# Fitting a minibinder to a DUF1858 protein

The site on this DUF1858 domain-containing protein from Bacillota mixes nonpolar side chains with lysine, arginine and aspartate. A binder has to cover the greasy surface without stranding those charges away from water or a partner.

Target sequence: MSEKIIDIKDSVYQICSSYPEIMNILSDMGFTDITKPGMLNTVGRFMTLDKGARLKKLNLDELIDKLNNHGFQIIRR

Starting 72-residue minibinder: GPESEEEEKIIEKLAKALIKVLERKAKEGENIKLTREDMKRVKKENPEILKLDPKKERLFIIIAELLMKLLQ

Computed backbone of the complex, before any changes:
């Protein structure tokens, strides 16, 4: 299994800092503005995947599936 | 340095307060938007962050603008 682990409670900033390739995945799924310069360093520090999906009206389960397909394991509590 | 760390903590608290307003609106089926009344209430609830430094007021407005841009 992959060694690439994401806690669902991690900020988007932390996730993209740990795994820069996720920025493109998030952009493709509708998180285009969060990955732009300035936005990631500010709003991204306080946004999580679940909050962002809810606020952008995106399907969280679909996002998690796409991340899984790219070798990321999502830890949920 | 030290000013940068203080600003990060202020940004964190202000951003979390604004995100909480947006989350409540999402849950209650309201338009997910920060209004003038929302900003006024968050300022009232977080006076210690904003009362001593005009730069903190500016940061608050910038964060709100970035959140609204994110959600357009």
């Amino acid at each position: 299994m992959s060694e690439k682990i994401i806690d669902i409670k991690d900020s988007v900033y932390q996730i993209c800092s740990s795994y820069p390739e996720i920025m493109n995945i998030l952009s493709d799924m509708g998180f285009t503005d969060i990955t732009k310069p300035g936005m990631l360093n500010t709003v991204g520090r306080f946004m999580t995947l679940d909050k962002g999906a809810r606020l952008k009206k995106l399907n969280l389960d679909e996002l998690i599936d796409k991340l899984n397909n790219h070798g990321f394991q999502i830890i949920r509590r | 340095g030290p000013e940068s760390e203080e600003e990060e903590k202020i940004i964190e608290k202000l951003a979390k307060a604004l995100i909480k307003v947006l989350e409540r609106k999402a849950k209650e089926g309201e338009n997910i938007k920060l209004t003038r009344e929302d900003m006024k209430r968050v300022k009232k609830e977080n006076p210690e962050i904003l009362k001593l430094d005009p730069k903190k007021e500016r940061l608050f407005i910038i964060i709100a603008e970035l959140l609204m841009k994110l959600l357009q």

All structures and binding effects here are computed, and none is measured in an experiment. Binder helix 1 initially lies against target F46, M47, K51, R54 and L55, while helix 4 meets target D33, I34, M39, T42, V43, L55 and K56. Each variant is built on and compared with the working design, the best so far. Residues belong to the binder unless marked as the target's.

## The faces of helices 1 and 4

The first variant pairs E23->K with L70->M. E23 rests on target K51 and forms a salt bridge with target R54; L70 contacts target D33, I34 and M39, with a backbone hydrogen bond to target K56. Predicted binding is sharply reduced, and no reliable pose emerges. Lysine may be repelled by the two basic residues, though the methionine could also contribute.

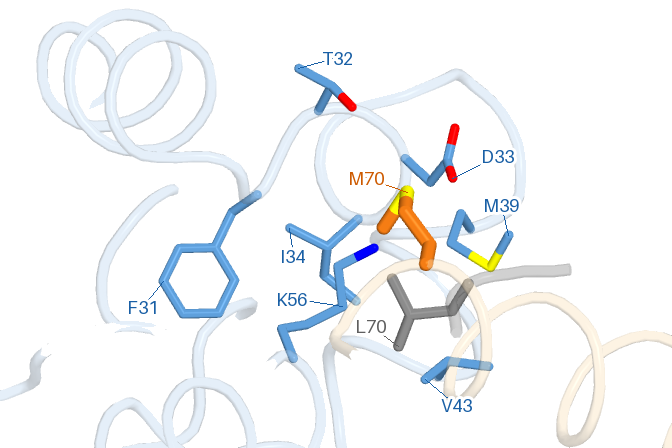
L70->M overlaid on the earlier pose near target I34, M39 and K56, with the old side chain gray, the new one orange and target residues blue. Only one of the repeated predictions is pictured each time, with dashes for its possible hydrogen bonds; the text goes by what most predictions agree on, which may be fewer bonds.

Next come I11->N, E12->K, L22->F and A26->R, all in helix 1. I11 and E12 lie against target F46, L22 against target L55, and A26 against target R54. Computed binding goes far down. The binder's placement is uncertain, but lost nonpolar contact, crowding and added positive charge are all plausible causes.

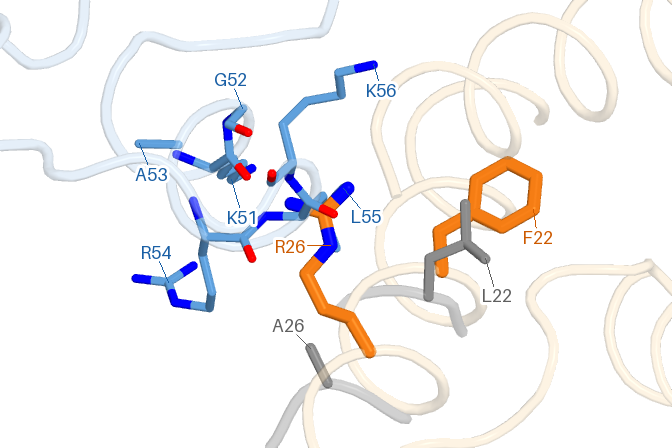
A26->R and L22->F overlaid on the earlier pose, beside target R54 and L55.

E12->V accompanies K69->R, L70->Q and L71->A. E12 touches target F46, K69 target M39, L70 the patch around target I34, and L71 target L55 and K56. The predicted effect is strongly negative. With no dependable complex to inspect, one inference is that losing both leucines strips too much nonpolar surface from helix 4.

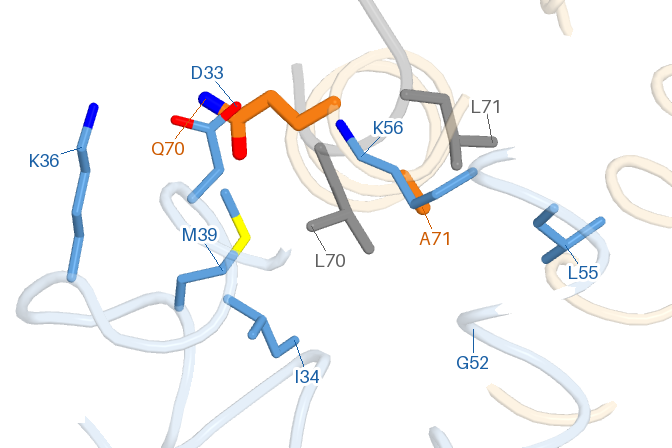
L70->Q and L71->A on the earlier pose, with target I34, M39 and L55.

I11->A and L71->V shorten two side chains, the first touching target F46 and the second target L55 and K56. Predicted binding is reduced. A11 only grazes target F46, and V71 keeps target L55 but loses K56. Thinner packing at either position could be responsible.

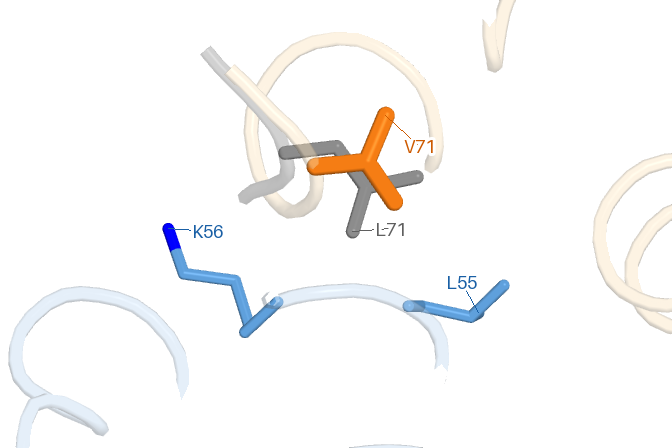
L71->V beside target L55 and K56.

Another variant combines E12->L, I32->L, L67->R and L70->F. E12 meets target F46, loop residue I32 brushes target L55 and K57, L67 covers target V43, and L70 sits on target D33, I34 and M39. Computed binding drops steeply, leaving the pose unresolved. Arginine facing a nonpolar valine is a reasonable suspect, although no substitution is isolated.

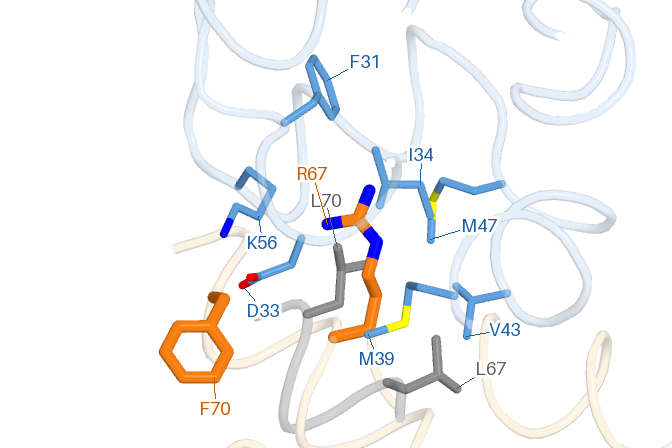
L70->F and L67->R on the earlier pose, near target I34, V43 and M47.

I11->A, E12->R, A26->V and L67->M alter two residues on target F46, one on target R54 and one on target V43, respectively. The predicted effect is negative, and the binder adopts a different pose. A11 and R12 skim target R45, R12 also skims target Q14, V26 has no lasting contact, and M67 settles on target M47. Losing the original packing around target F46 may let helix 1 slip.

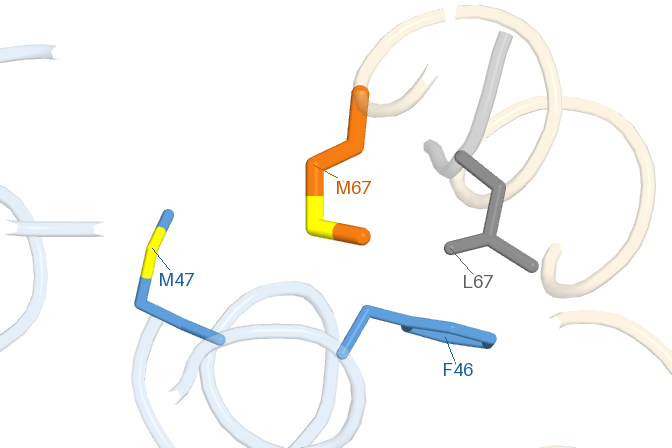
L67->M near target F46 and M47, with the old binder overlaid on the new pose.

I11->W and L71->Y put aromatic rings where aliphatic side chains meet target F46 and target L55 and K56. Predicted binding is greatly reduced. No trustworthy pose results, perhaps because one or both rings exceed the space available.

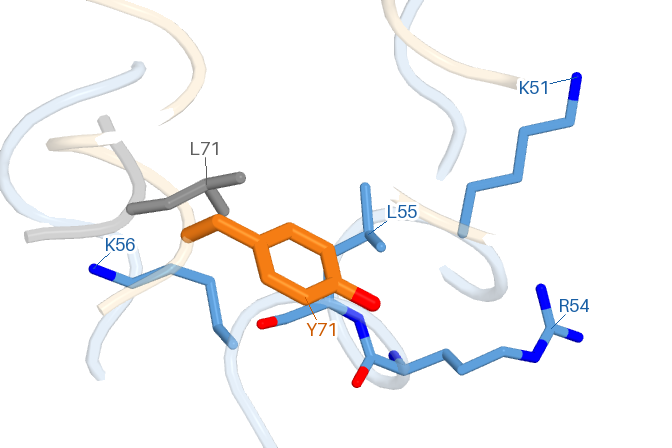
L71->Y on the earlier pose, beside target R54, L55 and K56.

## Position 70 and the surrounding interface

A15->L enlarges a residue against target F46, while L70->N replaces the leucine on target D33, I34 and M39. Computed binding falls a long way, and the model cannot place the binder with confidence. Leucine may crowd the target's ring, and asparagine would be costly to bury against nonpolar side chains.

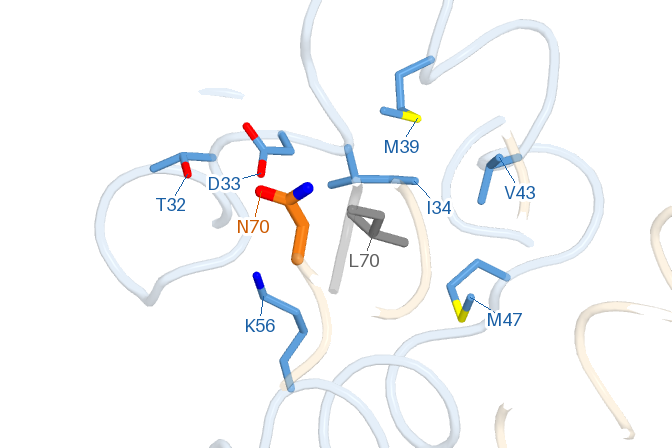
L70->N on the earlier pose, among target D33, I34 and M39.

K27->E is paired with L70->F. K27 has no stable target contact, and L70 again starts on target D33, I34 and M39. Predicted binding is improved, and both substitutions enter the working design. F70 reaches target F31, I34, M47, G52 and K56 and keeps the backbone hydrogen bond, although L71 loses its packing on target K56. The ring probably fills this hollow more fully. E27 makes no steady contact, but its charge could help near a basic surface.

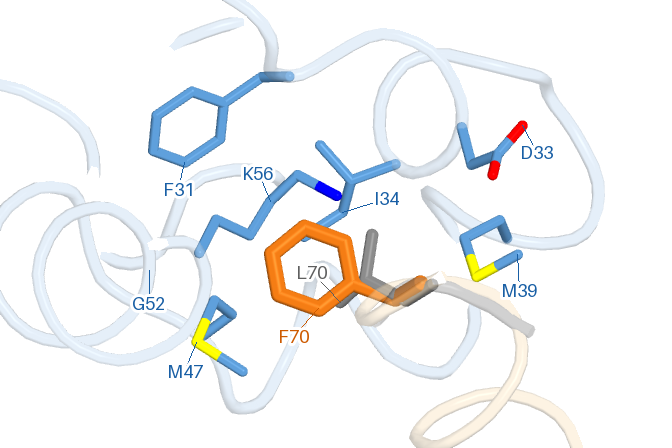
L70->F among target F31, I34, M47, G52 and K56.

The next variant carries E12->K, I19->M, E23->M and I63->Y. E12 contacts target F46, I19 target F46 and M47, and E23 target K51 and R54; I63 lightly touches target V43 and F46. A large negative effect is predicted, with no credible pose. Removing two acids may weaken attraction to the target, and tyrosine may be too bulky.

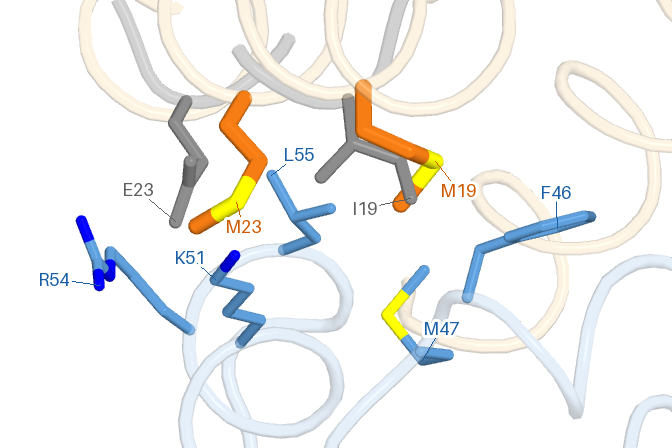
E23->M and I19->M on the earlier pose, facing target F46, M47, K51 and R54.

I32->P changes the loop residue that brushes target L55 and K57, and F70->L removes the ring lying between target I34, M47 and K56. Computed binding goes down. L70 returns to target D33, I34 and M39, and P32 has no steady partner. Target L55 trades L22 for E23, while L66 gains target V43. Since E27 remains, the result supports a role for the ring, though proline may carry its own cost.

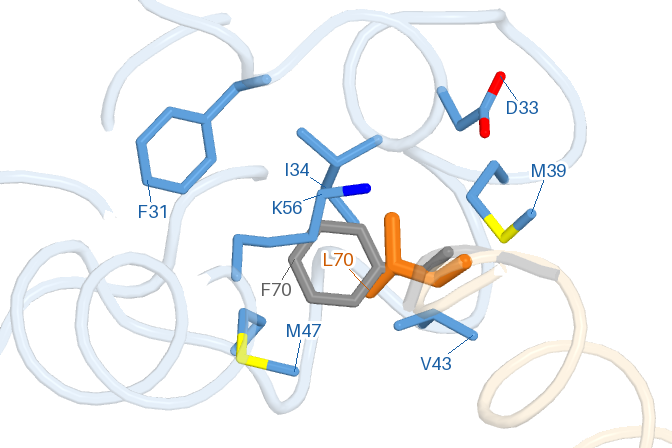
F70->L with target D33, I34, M39 and M47.

## Helix 4 along target T42 and V43

R36->E, D53->N, I62->F and L66->Q arrive together. Of the old residues, only L66 has steady contacts, with target M39 and T42. The predicted effect is positive, and all four are carried forward. F62 now lies on target T42, while Q66 only skims target M39, T42 and V43. The new ring may extend the interface. E36 and N53 make no lasting contact, but indirect effects cannot be excluded.

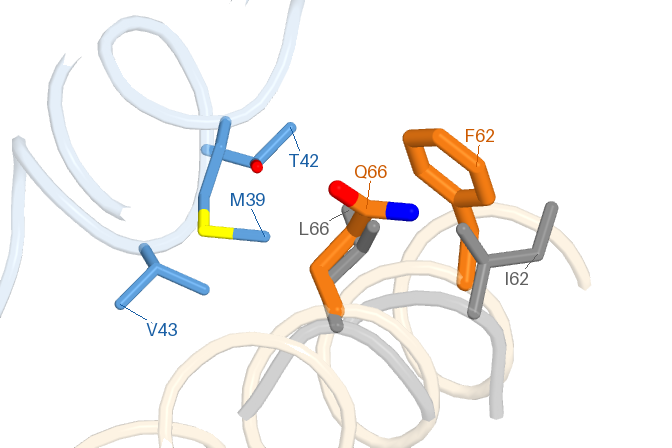
L66->Q and I62->F beside target M39, T42 and V43.

I11->A, L22->Y, Q66->V and F70->Y follow. I11 now just grazes target F46, L22 rests on target L55, Q66 skims the area around target T42, and F70 contacts target I34, M39, M47, G52 and K56. Predicted binding is heavily reduced, and the pose is indeterminate. Either tyrosine might force a hydroxyl into nonpolar surroundings.

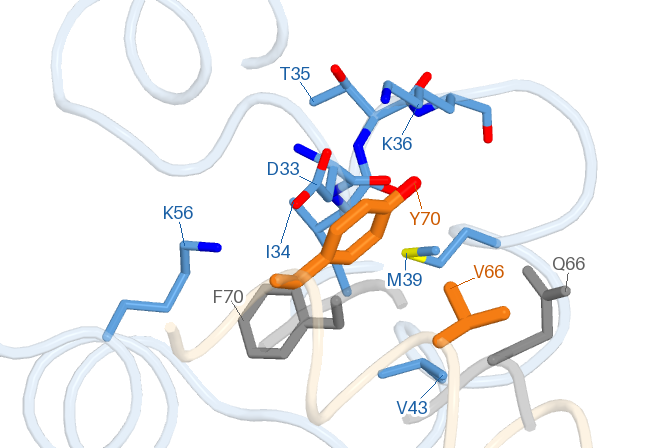
F70->Y and Q66->V on the earlier pose, near target I34, M39 and V43.

F70->K replaces the ring in that same hollow, and Q72->Y changes a terminal residue with no steady contact. Computed binding declines. The binder shifts to another pose, where K70 grazes target L55 and Y72 grazes target R54. Lysine's charge is probably a poor match for the greasy hollow.

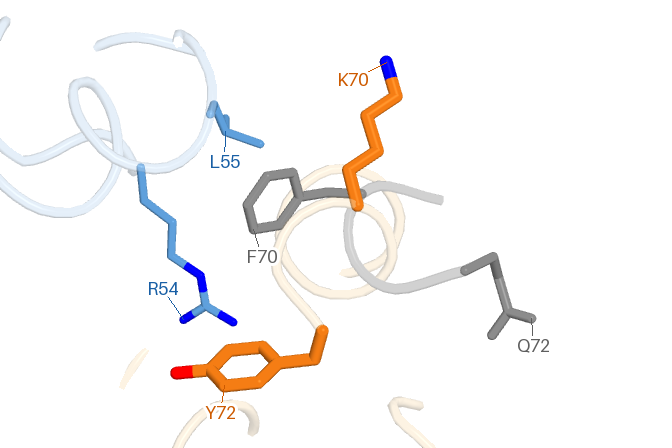
F70->K and Q72->Y near target R54 and L55, with the old binder overlaid on the new pose.

L67->F and L71->V change the leucines on target V43 and L55, respectively. Computed binding goes up, so the working design takes both. F67 spans target V43 and M47, while V71 has no stable contact. Q66 settles on target T42, and F70 gains target V43 and L55 while losing target G52. The neighboring rings plausibly cover the nonpolar patch well enough to make contact from position 71 dispensable.

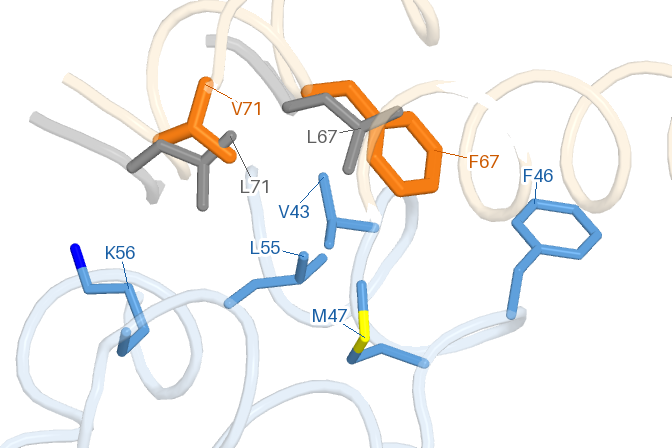
L67->F and L71->V with target V43, M47 and L55.

## Target F46 and the edges of the site

A15->K, A26->L, Q66->K and K69->E involve both helices. A15 sits on target F46 and Q66 on target T42; A26 lightly touches target R54 and L55, and K69 target D33 and M39. The predicted effect is severely negative. No convincing pose is found, possibly because a long, charged lysine cannot fit where alanine meets the target's ring.

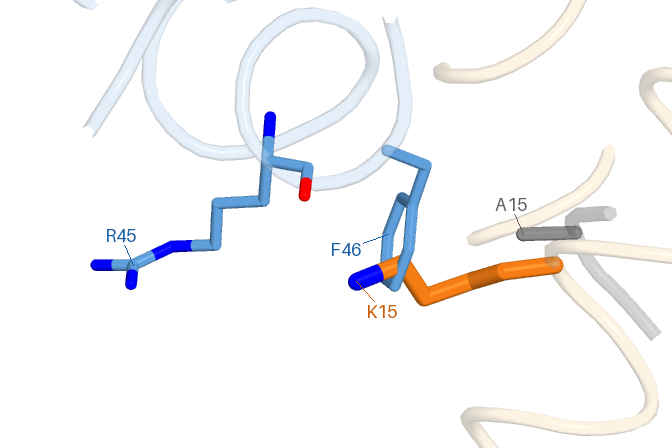
A15->K on the earlier pose, beside target R45 and F46.

G1->S changes a terminus without steady contacts, and E12->R reverses the charge of a residue on target F46. Predicted binding is much reduced. S1 remains free and R12 still lies on target F46, so the contacts do not explain the loss. Repulsion from nearby target R45 is one possibility.

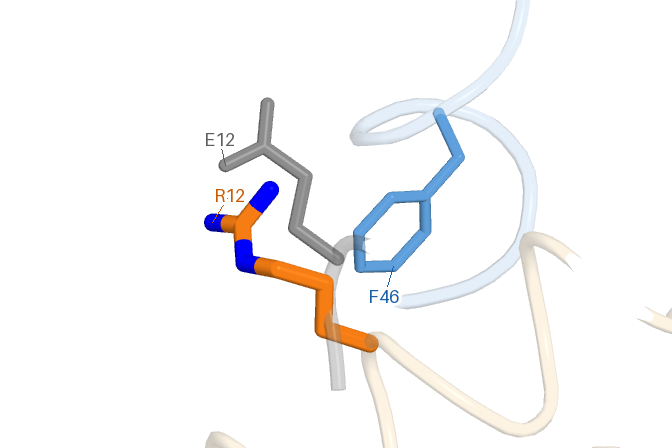
E12->R against target F46.

## The whole interface

The best design overall is the variant that adds L67->F and L71->V to the retained K27->E, L70->F, R36->E, D53->N, I62->F and L66->Q. Its predicted binding is greatly improved over the start, and its interface is modelled with confidence.

Final sequence: GPESEEEEKIIEKLAKALIKVLERKAEEGENIKLTEEDMKRVKKENPEILKLNPKKERLFIFIAEQFMKFVQ

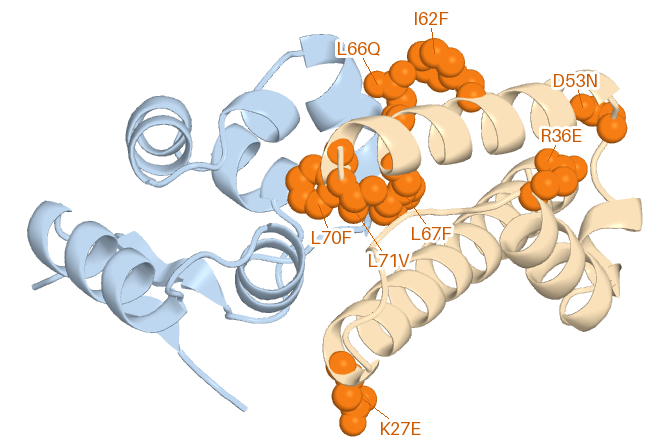
The final complex, with the target pale blue, the binder pale orange and side chains that differ from the start as orange spheres.

The predictions favor an aromatic face on helix 4. F70 lies among target I34, M39, V43, M47, L55 and K56, with a backbone hydrogen bond to the last. F67 covers target V43 and M47, while F62, I63 and Q66 surround target T42. On helix 1, they favor small A15 against target F46, aliphatic I19 on target F46 and M47, L22 on target L55, and acidic E12 and E23 beside target F46 and K51, respectively.

Predicted binding is lower in variants with positive charge at positions 12, 15, 23 or 67, polar groups at 70, or aromatic rings at 11, 22 or 71. Because these substitutions come in combinations, each is a caution more than a rule. Overall, the predictions favor phenylalanines over the site's nonpolar center, a close fit around target F46, and acidic side chains along its basic edge.